Client: Which surface does my nanobody cover on Cmr5, the CRISPR type III-B protein from a Bacillota bacterium?

Target: MAHNTIKRSADQKRAEFCLNRINEYANRDSAWQDNYVSYVKSLPATILICGLGQAMASLLAKPGRDEGKPHGQLYRDIKLWLCGDEGIFPGQGNLMTALTASDMGTYLQAQAESLSLLIWLKKFATAFLGKAGGKVE

Starting nanobody: QVQLVESGGGLVQAGGSLRLSCVVSGSTESPRISGWYRQAPGKQRELVAAINKRGRTFYVDSVKGRFTISKDNAKKTVYLQMNSLKPEDTADYFCNLFFHRSGPMQVWGQGTQVTVSS

Predicted starting complex, target first:
């Protein structure tokens, strides 16, 4: 069953997950949405420059991460995906612990997976949240 | 409680057009995001297009410029206008609606078949 999945299947699951997350945020105030879009747009480059661990730690370092602020929610979105039942760290309760305990191969898998997810998350965030309008490229 | 009925599918030659409709019943509120998905034989379901309450749209690259998603809130209907159809567009097409934020009210219809002959 798991190995009858094809590359397209995994990418469609990413798209569905991201659309569900973005749908949840559409009722947040416009400032919240604008900030979330800003974080989503910058996160891939931060991951490429600093690595996944540093990028996630930077989101956690900002004030109010546990109070539903956009950077904290973005951290949790990545955590939900990576630590979900079909993720790189299935069932892990703390993403940072999982990242720091992982070997290099698993860490790089998590990084690649996060970047793949962010392609869709960015597309939907720019299409549906905040003042950003128009078509997604 | 909430029901979706897709219609408008059929057999069409390549280059032709079809307009799919998804009629919503059993809900007093408009969906926050409405989407069209498709599933070809032997493949996983994939997103095709989506539209939110404000009319902002998203399209996957393979249909961009050919398909148009729209809605009519008075008729509680979501449309997919499909132009310049190709054989690779052959699939069952499903609409999917997201309602109120506080519940994962993701509702699917039974689908409508689109077959594009070469």
């Amino acid at each position: 069953m798991a190995h009858n999945t094809i590359k397209r299947s995994a990418d469609q699951k990413r798209a569905e997950f991201c659309l569900n997350r973005i749908n949840e945020y559409a009722n947040r105030d416009s400032a919240w949405q604008d900030n979330y879009v800003s974080y989503v747009k910058s996160l891939p480059a931060t991951i490429l420059i600093c690595g996944l661990g540093q990028a996630m730690a930077s989101l956690l370092a900002k004030p109010g991460r546990d109070e539903g602020k956009p950077h904290g929610q973005l951290y949790r979105d990545i955590k939900l995906w990576l630590c979900g039942d079909e993720g790189i760290f299935p069932g892990q309760g703390n993403l940072m612990t999982a990242l720091t305990a992982s070997d290099m191969g698993t860490y790089l898998q998590a990084q690649a997976e996060s970047l793949s997810l962010l392609i869709w998350l960015k597309k939907f965030a720019t299409a549906f949240l905040g003042k950003a309008g128009g078509k997604v490229e | 409680q909430v029901q979706l009925v897709e219609s408008g599918g059929g057999l069409v030659q390549a280059g032709g057009s079809l307009r799919l409709s998804c009629v919503v019943s059993g809900s007093t509120e408009s969906p926050r995001i409405s989407g069209w998905y498709r599933q070809a034989p032997g493949k996983q379901r994939e997103l095709v297009a989506a539209i939110n309450k404000r009319g902002r749209t998203f399209y996957v690259d393979s249909v961009k410029g050919r398909f148009t998603i729209s809605k009519d809130n008075a008729k509680k209907t979501v449309y997919l206008q499909m132009n310049s159809l190709k054989p690779e567009d052959t699939a069952d097409y499903f609409c999917n609606l997201f309602f109120h934020r506080s519940g994962p009210m993701q509702v699917w219809g039974q689908g409508t078949q689109v077959t594009v002959s070469s």

Consultant: It covers a mostly helical face, running from the target's Ser9 to Asn27 and from Trp120 into the loop beyond Phe128. Numbering is sequential along each chain. All structures and binding effects here are computed, with no experimental measurement.

Client: What does the binder's methionine 105 to alanine do?

Consultant: Met105, in CDR3, has no stable contact with the target. Predicted affinity increases, and this design becomes the current lead. Alanine makes no lasting contact either, but the binder's Phe99 gains a backbone hydrogen bond to target Asn23, so the effect may be indirect.

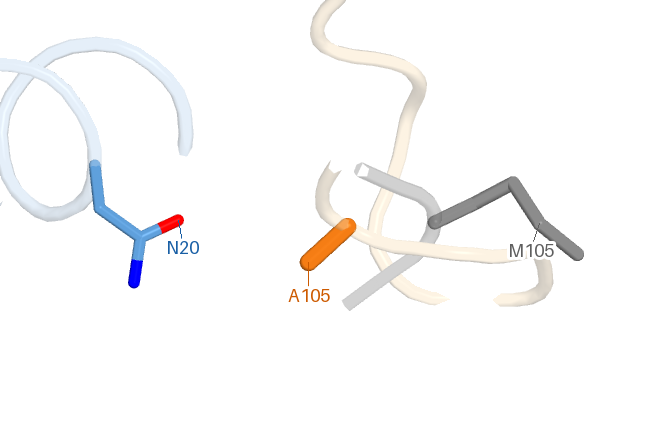
Methionine 105 to alanine near target Asn20, with the old side chain gray, the new one orange and the target blue. Only one of the repeated predictions is pictured each time, with dashes for its possible hydrogen bonds; the description keeps to bonds found in a majority of the models.

Client: What about arginine 32 to asparagine with phenylalanine 99 to tyrosine?

Consultant: Arg32, in CDR1, hydrogen-bonds to the target's Asn27 and Asn23 backbone, while Phe99 has that bond to Asn23. The design is superior by the score, so both mutations stay. Asn32 bonds to target Asn23, Tyr99 only grazes it, and the binder's His100 takes up bonding to Asn27. A short amide may suit this polar patch, though neither mutation is tested alone.

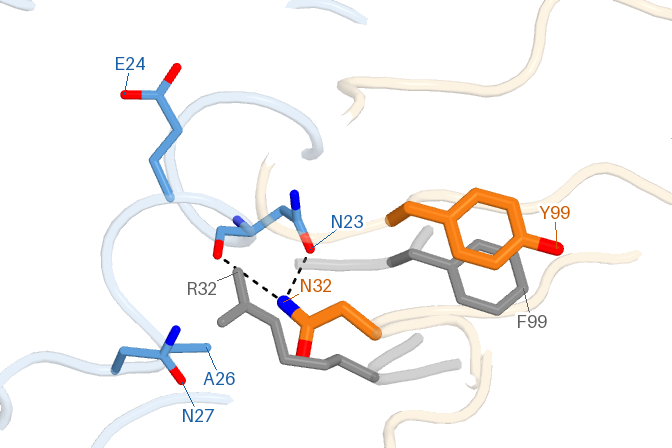
Arginine 32 to asparagine and phenylalanine 99 to tyrosine, by target Asn23 and Asn27.

Client: And asparagine 52 to isoleucine, arginine 56 to phenylalanine, phenylalanine 98 to arginine and histidine 100 to phenylalanine?

Consultant: In CDR2, Asn52 and Arg56 rest against target Phe128, and Arg56 bonds to the backbone just beyond. Phe98 lies on target Leu19 and Asn23, and His100 bonds to Asn27. Predicted affinity decreases sharply, and no reliable binding mode emerges. Replacing hydrogen-bond donors with hydrocarbons while putting a charge beside Leu19 could explain it.

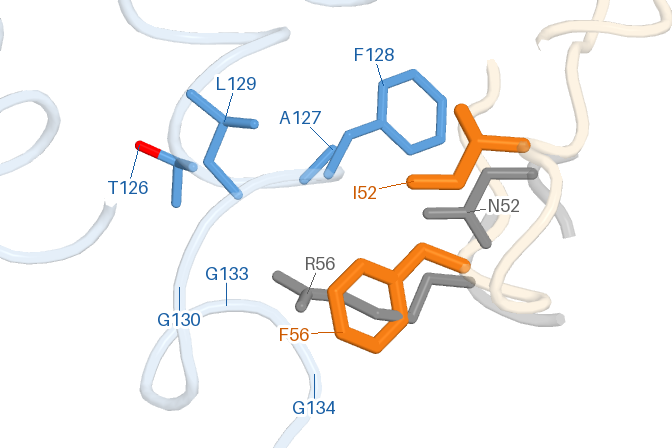
Arginine 56 to phenylalanine and asparagine 52 to isoleucine, overlaid on the earlier pose near target Phe128 and Gly130.

Client: How about isoleucine 33 to threonine with phenylalanine 58 to leucine?

Consultant: Ile33 touches target Leu19 and Asn23, while Phe58 nestles among target Trp120, Lys123, Phe124, Ala127 and Phe128. The pair is computed to be strongly unfavorable. Thr33 bonds to Asn23, but the binder's Asn32 stops doing so, and Leu58 no longer reaches Trp120. Smaller side chains probably fill these nonpolar sites less well.

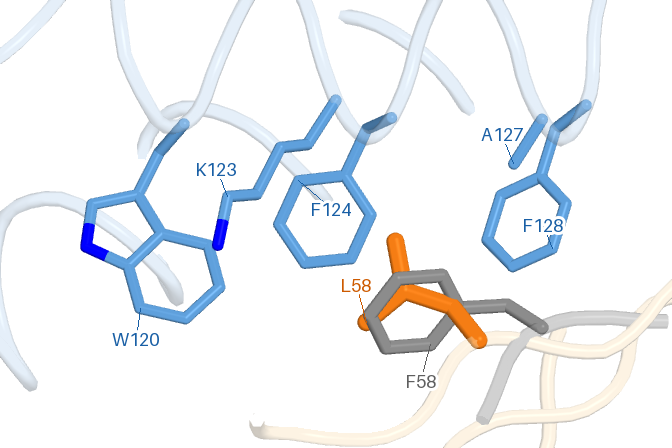
Phenylalanine 58 to leucine among target Trp120, Phe124 and Phe128.

Client: Suppose we change asparagine 32 to histidine, isoleucine 51 to valine and proline 104 to phenylalanine?

Consultant: Asn32 bonds to target Asn23, whereas Ile51 and Pro104 merely brush target Phe128 and Asn20, respectively. This design is far inferior by the score. Its placement is uncertain, so contacts cannot identify the cause.

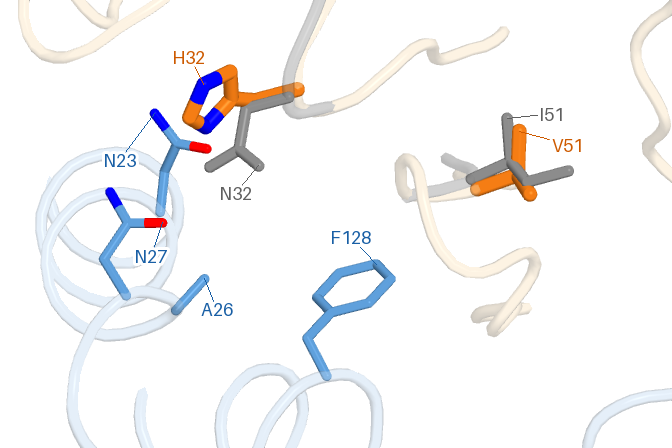
Asparagine 32 to histidine and isoleucine 51 to valine, with target Asn23 and Phe128.

Client: What of phenylalanine 58 to tryptophan alone?

Consultant: Phe58 occupies the target's aromatic patch, flanked by Lys123. The mutation is expected to reduce affinity, so phenylalanine stays. Tryptophan keeps the aromatic neighbors but loses Lys123, suggesting that the larger ring fits less snugly.

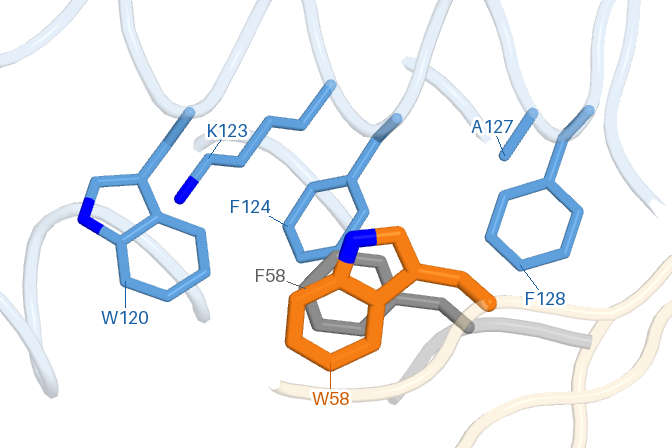
Phenylalanine 58 to tryptophan beside target Trp120, Lys123 and Phe124.

Client: And asparagine 32 to lysine, isoleucine 33 to alanine, arginine 56 to tryptophan and phenylalanine 98 to tyrosine?

Consultant: Asn32, Ile33 and Phe98 gather around target Asn23, the latter two also touching Leu19, and Arg56 holds the target's loop. Predicted affinity decreases greatly, with no dependable pose. Alanine may leave a gap, and tryptophan probably cannot reproduce arginine's bonds to the backbone.

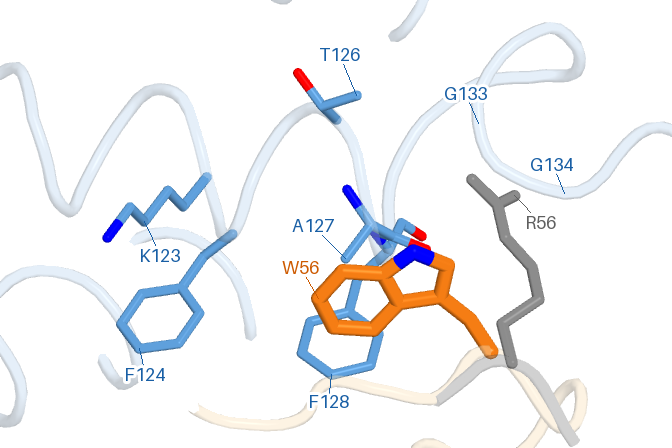
Arginine 56 to tryptophan, superimposed on the earlier pose near target Phe128 and Gly133.

Client: What happens with asparagine 32 to tyrosine, threonine 57 to methionine, phenylalanine 58 to tryptophan and phenylalanine 98 to glutamine?

Consultant: Asn32 and Phe98 meet target Asn23, Phe58 sits in the aromatic patch, and Thr57 skims target Ala127 and Phe128. The combination is computed to be highly unfavorable, and the model cannot place it with confidence. Trp58 alone costs less, so the other mutations probably contribute.

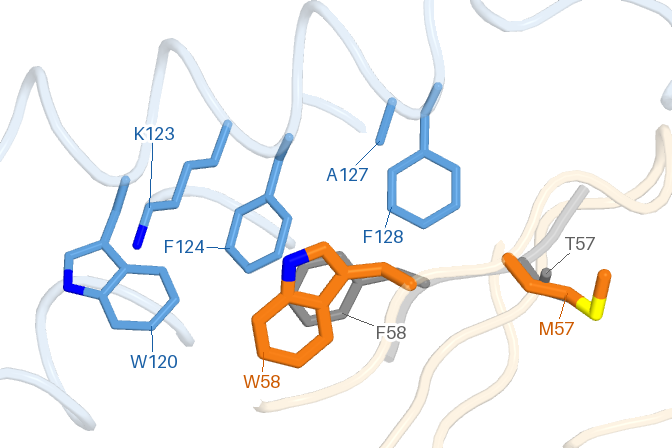
Phenylalanine 58 to tryptophan and threonine 57 to methionine, near target Phe124, Ala127 and Phe128.

Client: How about proline 31 to isoleucine, tyrosine 99 to leucine, serine 102 to glycine and proline 104 to glycine?

Consultant: Pro31 and Ser102 make no lasting contact, while Tyr99 grazes target Asn23 and Pro104 grazes Asn20. These mutations are expected to enhance affinity, and all enter the current lead. Gly104 forms backbone hydrogen bonds to target Asn20 and Glu24, and the binder's Ile33 adds one to Asn23. Glycine offers flexibility and the backbone NH that proline lacks, which may help, though the credit cannot be divided.

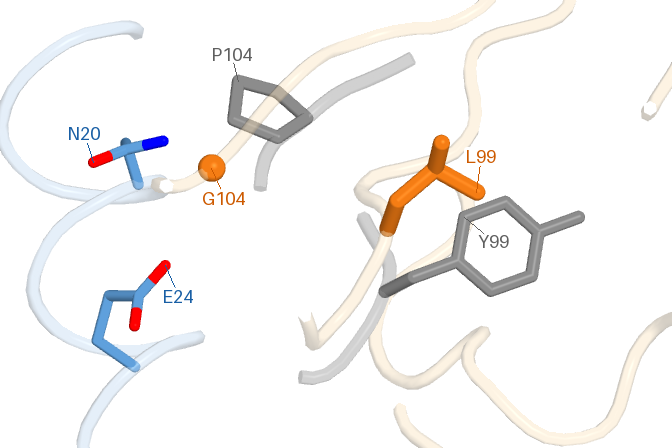
Proline 104 to glycine and tyrosine 99 to leucine near target Asn20 and Glu24, with the old binder overlaid on the new pose.

Client: And serine 34 to valine, histidine 100 to arginine and glutamine 106 to serine?

Consultant: Ser34 has no regular partner, His100 bonds to target Asn27, and Gln106 brushes target Glu16. By the score this design is superior, and it becomes the current lead. Arg100 keeps the Asn27 bond, while Val34 and Ser106 make no stable contact. The binder's Ile33 now reaches target Ile22 and Glu46 touches target Gln12, although Gly104 loses Glu24. Closer packing may account for the gain.

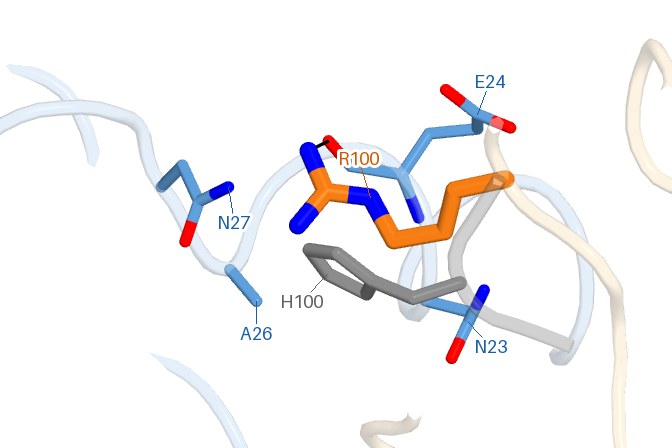
Histidine 100 to arginine beside target Glu24 and Asn27.

Client: What about isoleucine 33 to lysine, isoleucine 51 to tryptophan and lysine 53 to serine?

Consultant: Ile33 now sits among target Leu19, Ile22, Asn23 and Phe128. Ile51 skims Phe128, and Lys53 bonds to target Asn27. A large decrease in predicted affinity follows, without a trustworthy pose. Burying lysine's charge in a largely hydrophobic site is one plausible cause.

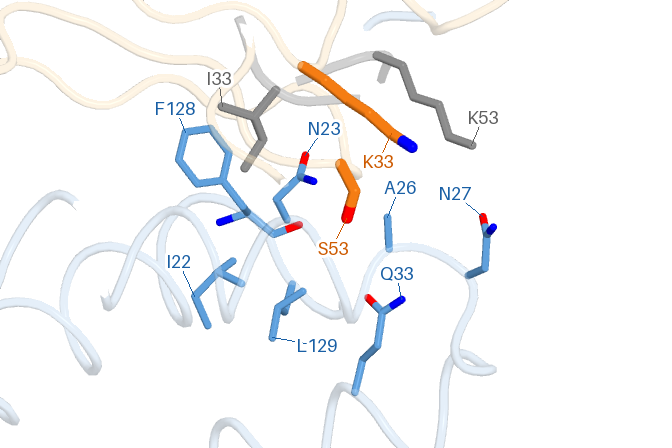
Isoleucine 33 to lysine and lysine 53 to serine, laid over the earlier pose near target Ile22, Asn27 and Phe128.

Client: And asparagine 32 to lysine with isoleucine 33 to threonine?

Consultant: Asn32 bonds to the target's Asn23 backbone, and Ile33 fills that hydrophobic site. The pair is expected to reduce affinity substantially. The binder shifts, Lys32 only leans on Asn23, and Thr33 bonds to Asn23 but loses target Ile22 and Phe128. That polar bond seems a poor substitute for isoleucine's packing.

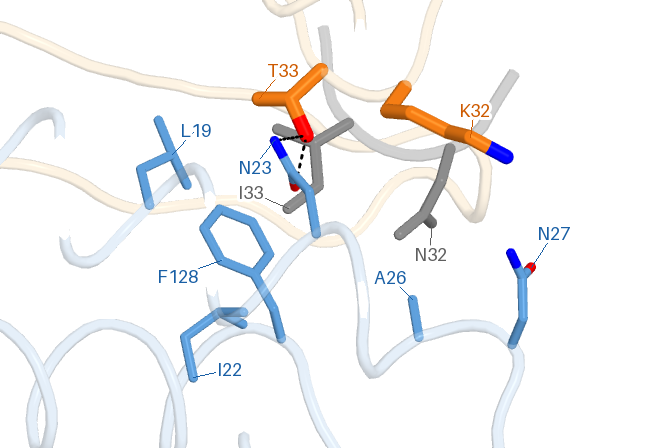
Isoleucine 33 to threonine and asparagine 32 to lysine, near target Leu19, Ile22 and Asn23.

Client: Suppose we take isoleucine 33 to histidine, arginine 56 to alanine and phenylalanine 58 to leucine?

Consultant: All touch target Phe128, and Arg56 also bonds to the target's backbone at Leu129, Gly130 and Ala132. The design is markedly inferior by the score, with no convincing pose. It likely weakens the packing and the hold on the loop together.

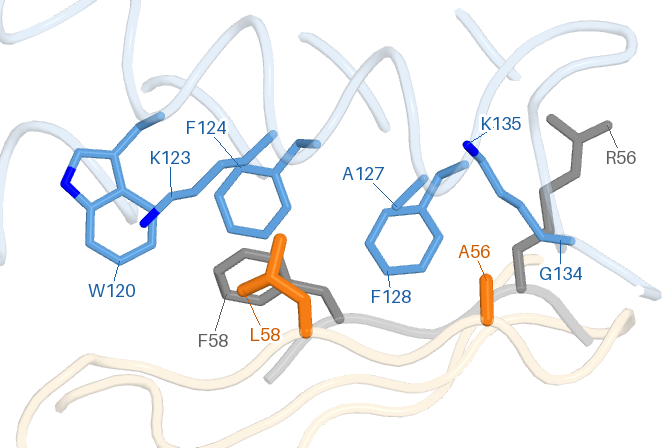
Arginine 56 to alanine and phenylalanine 58 to leucine, near target Trp120 and Phe128.

Client: What about alanine 50 to asparagine, lysine 53 to asparagine, phenylalanine 58 to isoleucine and glycine 104 to threonine?

Consultant: Ala50 and Phe58 contact target Phe128, while Lys53 bonds to target Asn27 and Gly104 to Asn20. The set is computed to be very unfavorable. Asn50 still touches Phe128, but both hydrogen bonds disappear, and Ile58 misses target Trp120 as leucine does. These losses probably add up.

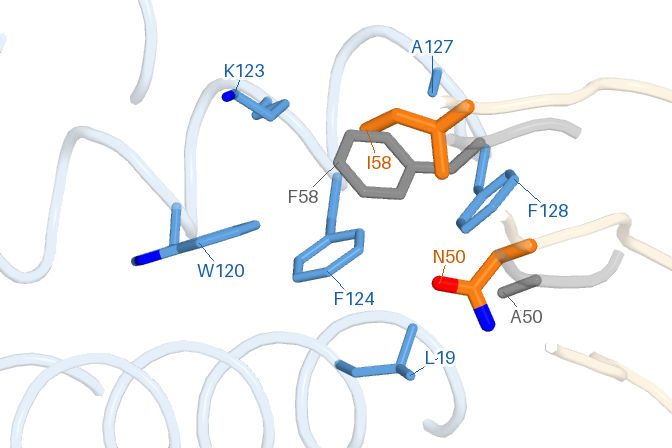
Phenylalanine 58 to isoleucine and alanine 50 to asparagine, by target Trp120, Phe124 and Phe128.

Client: And asparagine 32 to threonine with asparagine 52 to leucine?

Consultant: Asn32 bonds to the target's backbone at Asn23, and Asn52 does so at Phe128. Predicted affinity decreases steeply. Thr32 still bonds to Asn23, but Leu52 can only rest against Phe128, and the binder's Ile33 and Ala50 lose that residue. Asn52's amide may help seat its neighbors.

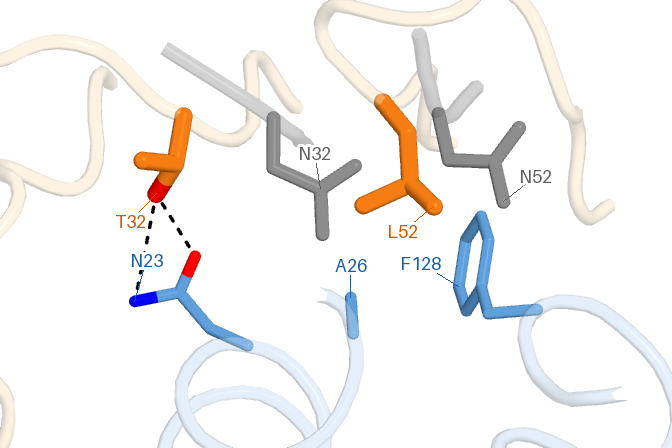
Asparagine 32 to threonine and asparagine 52 to leucine, near target Asn23 and Phe128.

Client: Which design is best overall?

Consultant: The current lead, carrying Ile31, Asn32, Val34, Leu99, Arg100, Gly102, Gly104, Ala105 and Ser106. It is far superior to the start by the score, with a confidently predicted interface.

Final nanobody: QVQLVESGGGLVQAGGSLRLSCVVSGSTESINIVGWYRQAPGKQRELVAAINKRGRTFYVDSVKGRFTISKDNAKKTVYLQMNSLKPEDTADYFCNLFLRRGGGASVWGQGTQVTVSS

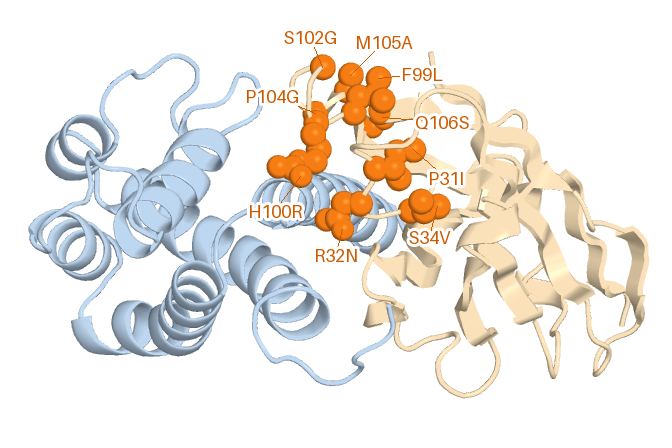
The final complex, with the target pale blue, the binder pale orange and the mutated side chains as orange spheres.

Client: So what does this target want?

Consultant: The predictions favor hydrophobic packing edged with hydrogen bonds. Keep the binder's Phe58 on the target's Trp120, Phe124 and Phe128, Ile33 among Leu19, Ile22 and Phe128, and Phe98 against Leu19. Around them, they favor short amides at binder positions 32 and 52, Arg56 for the target's loop backbone, long donors such as Lys53 and Arg100 for target Asn27, and Gly104 for a backbone bond to target Asn20. Avoid resizing Phe58, making position 33 small or polar, or stripping the donors from 52 and 56. Most of these preferences are inferred from combined mutations, and the gains all come from CDR1 and CDR3, with the core packing residues left intact.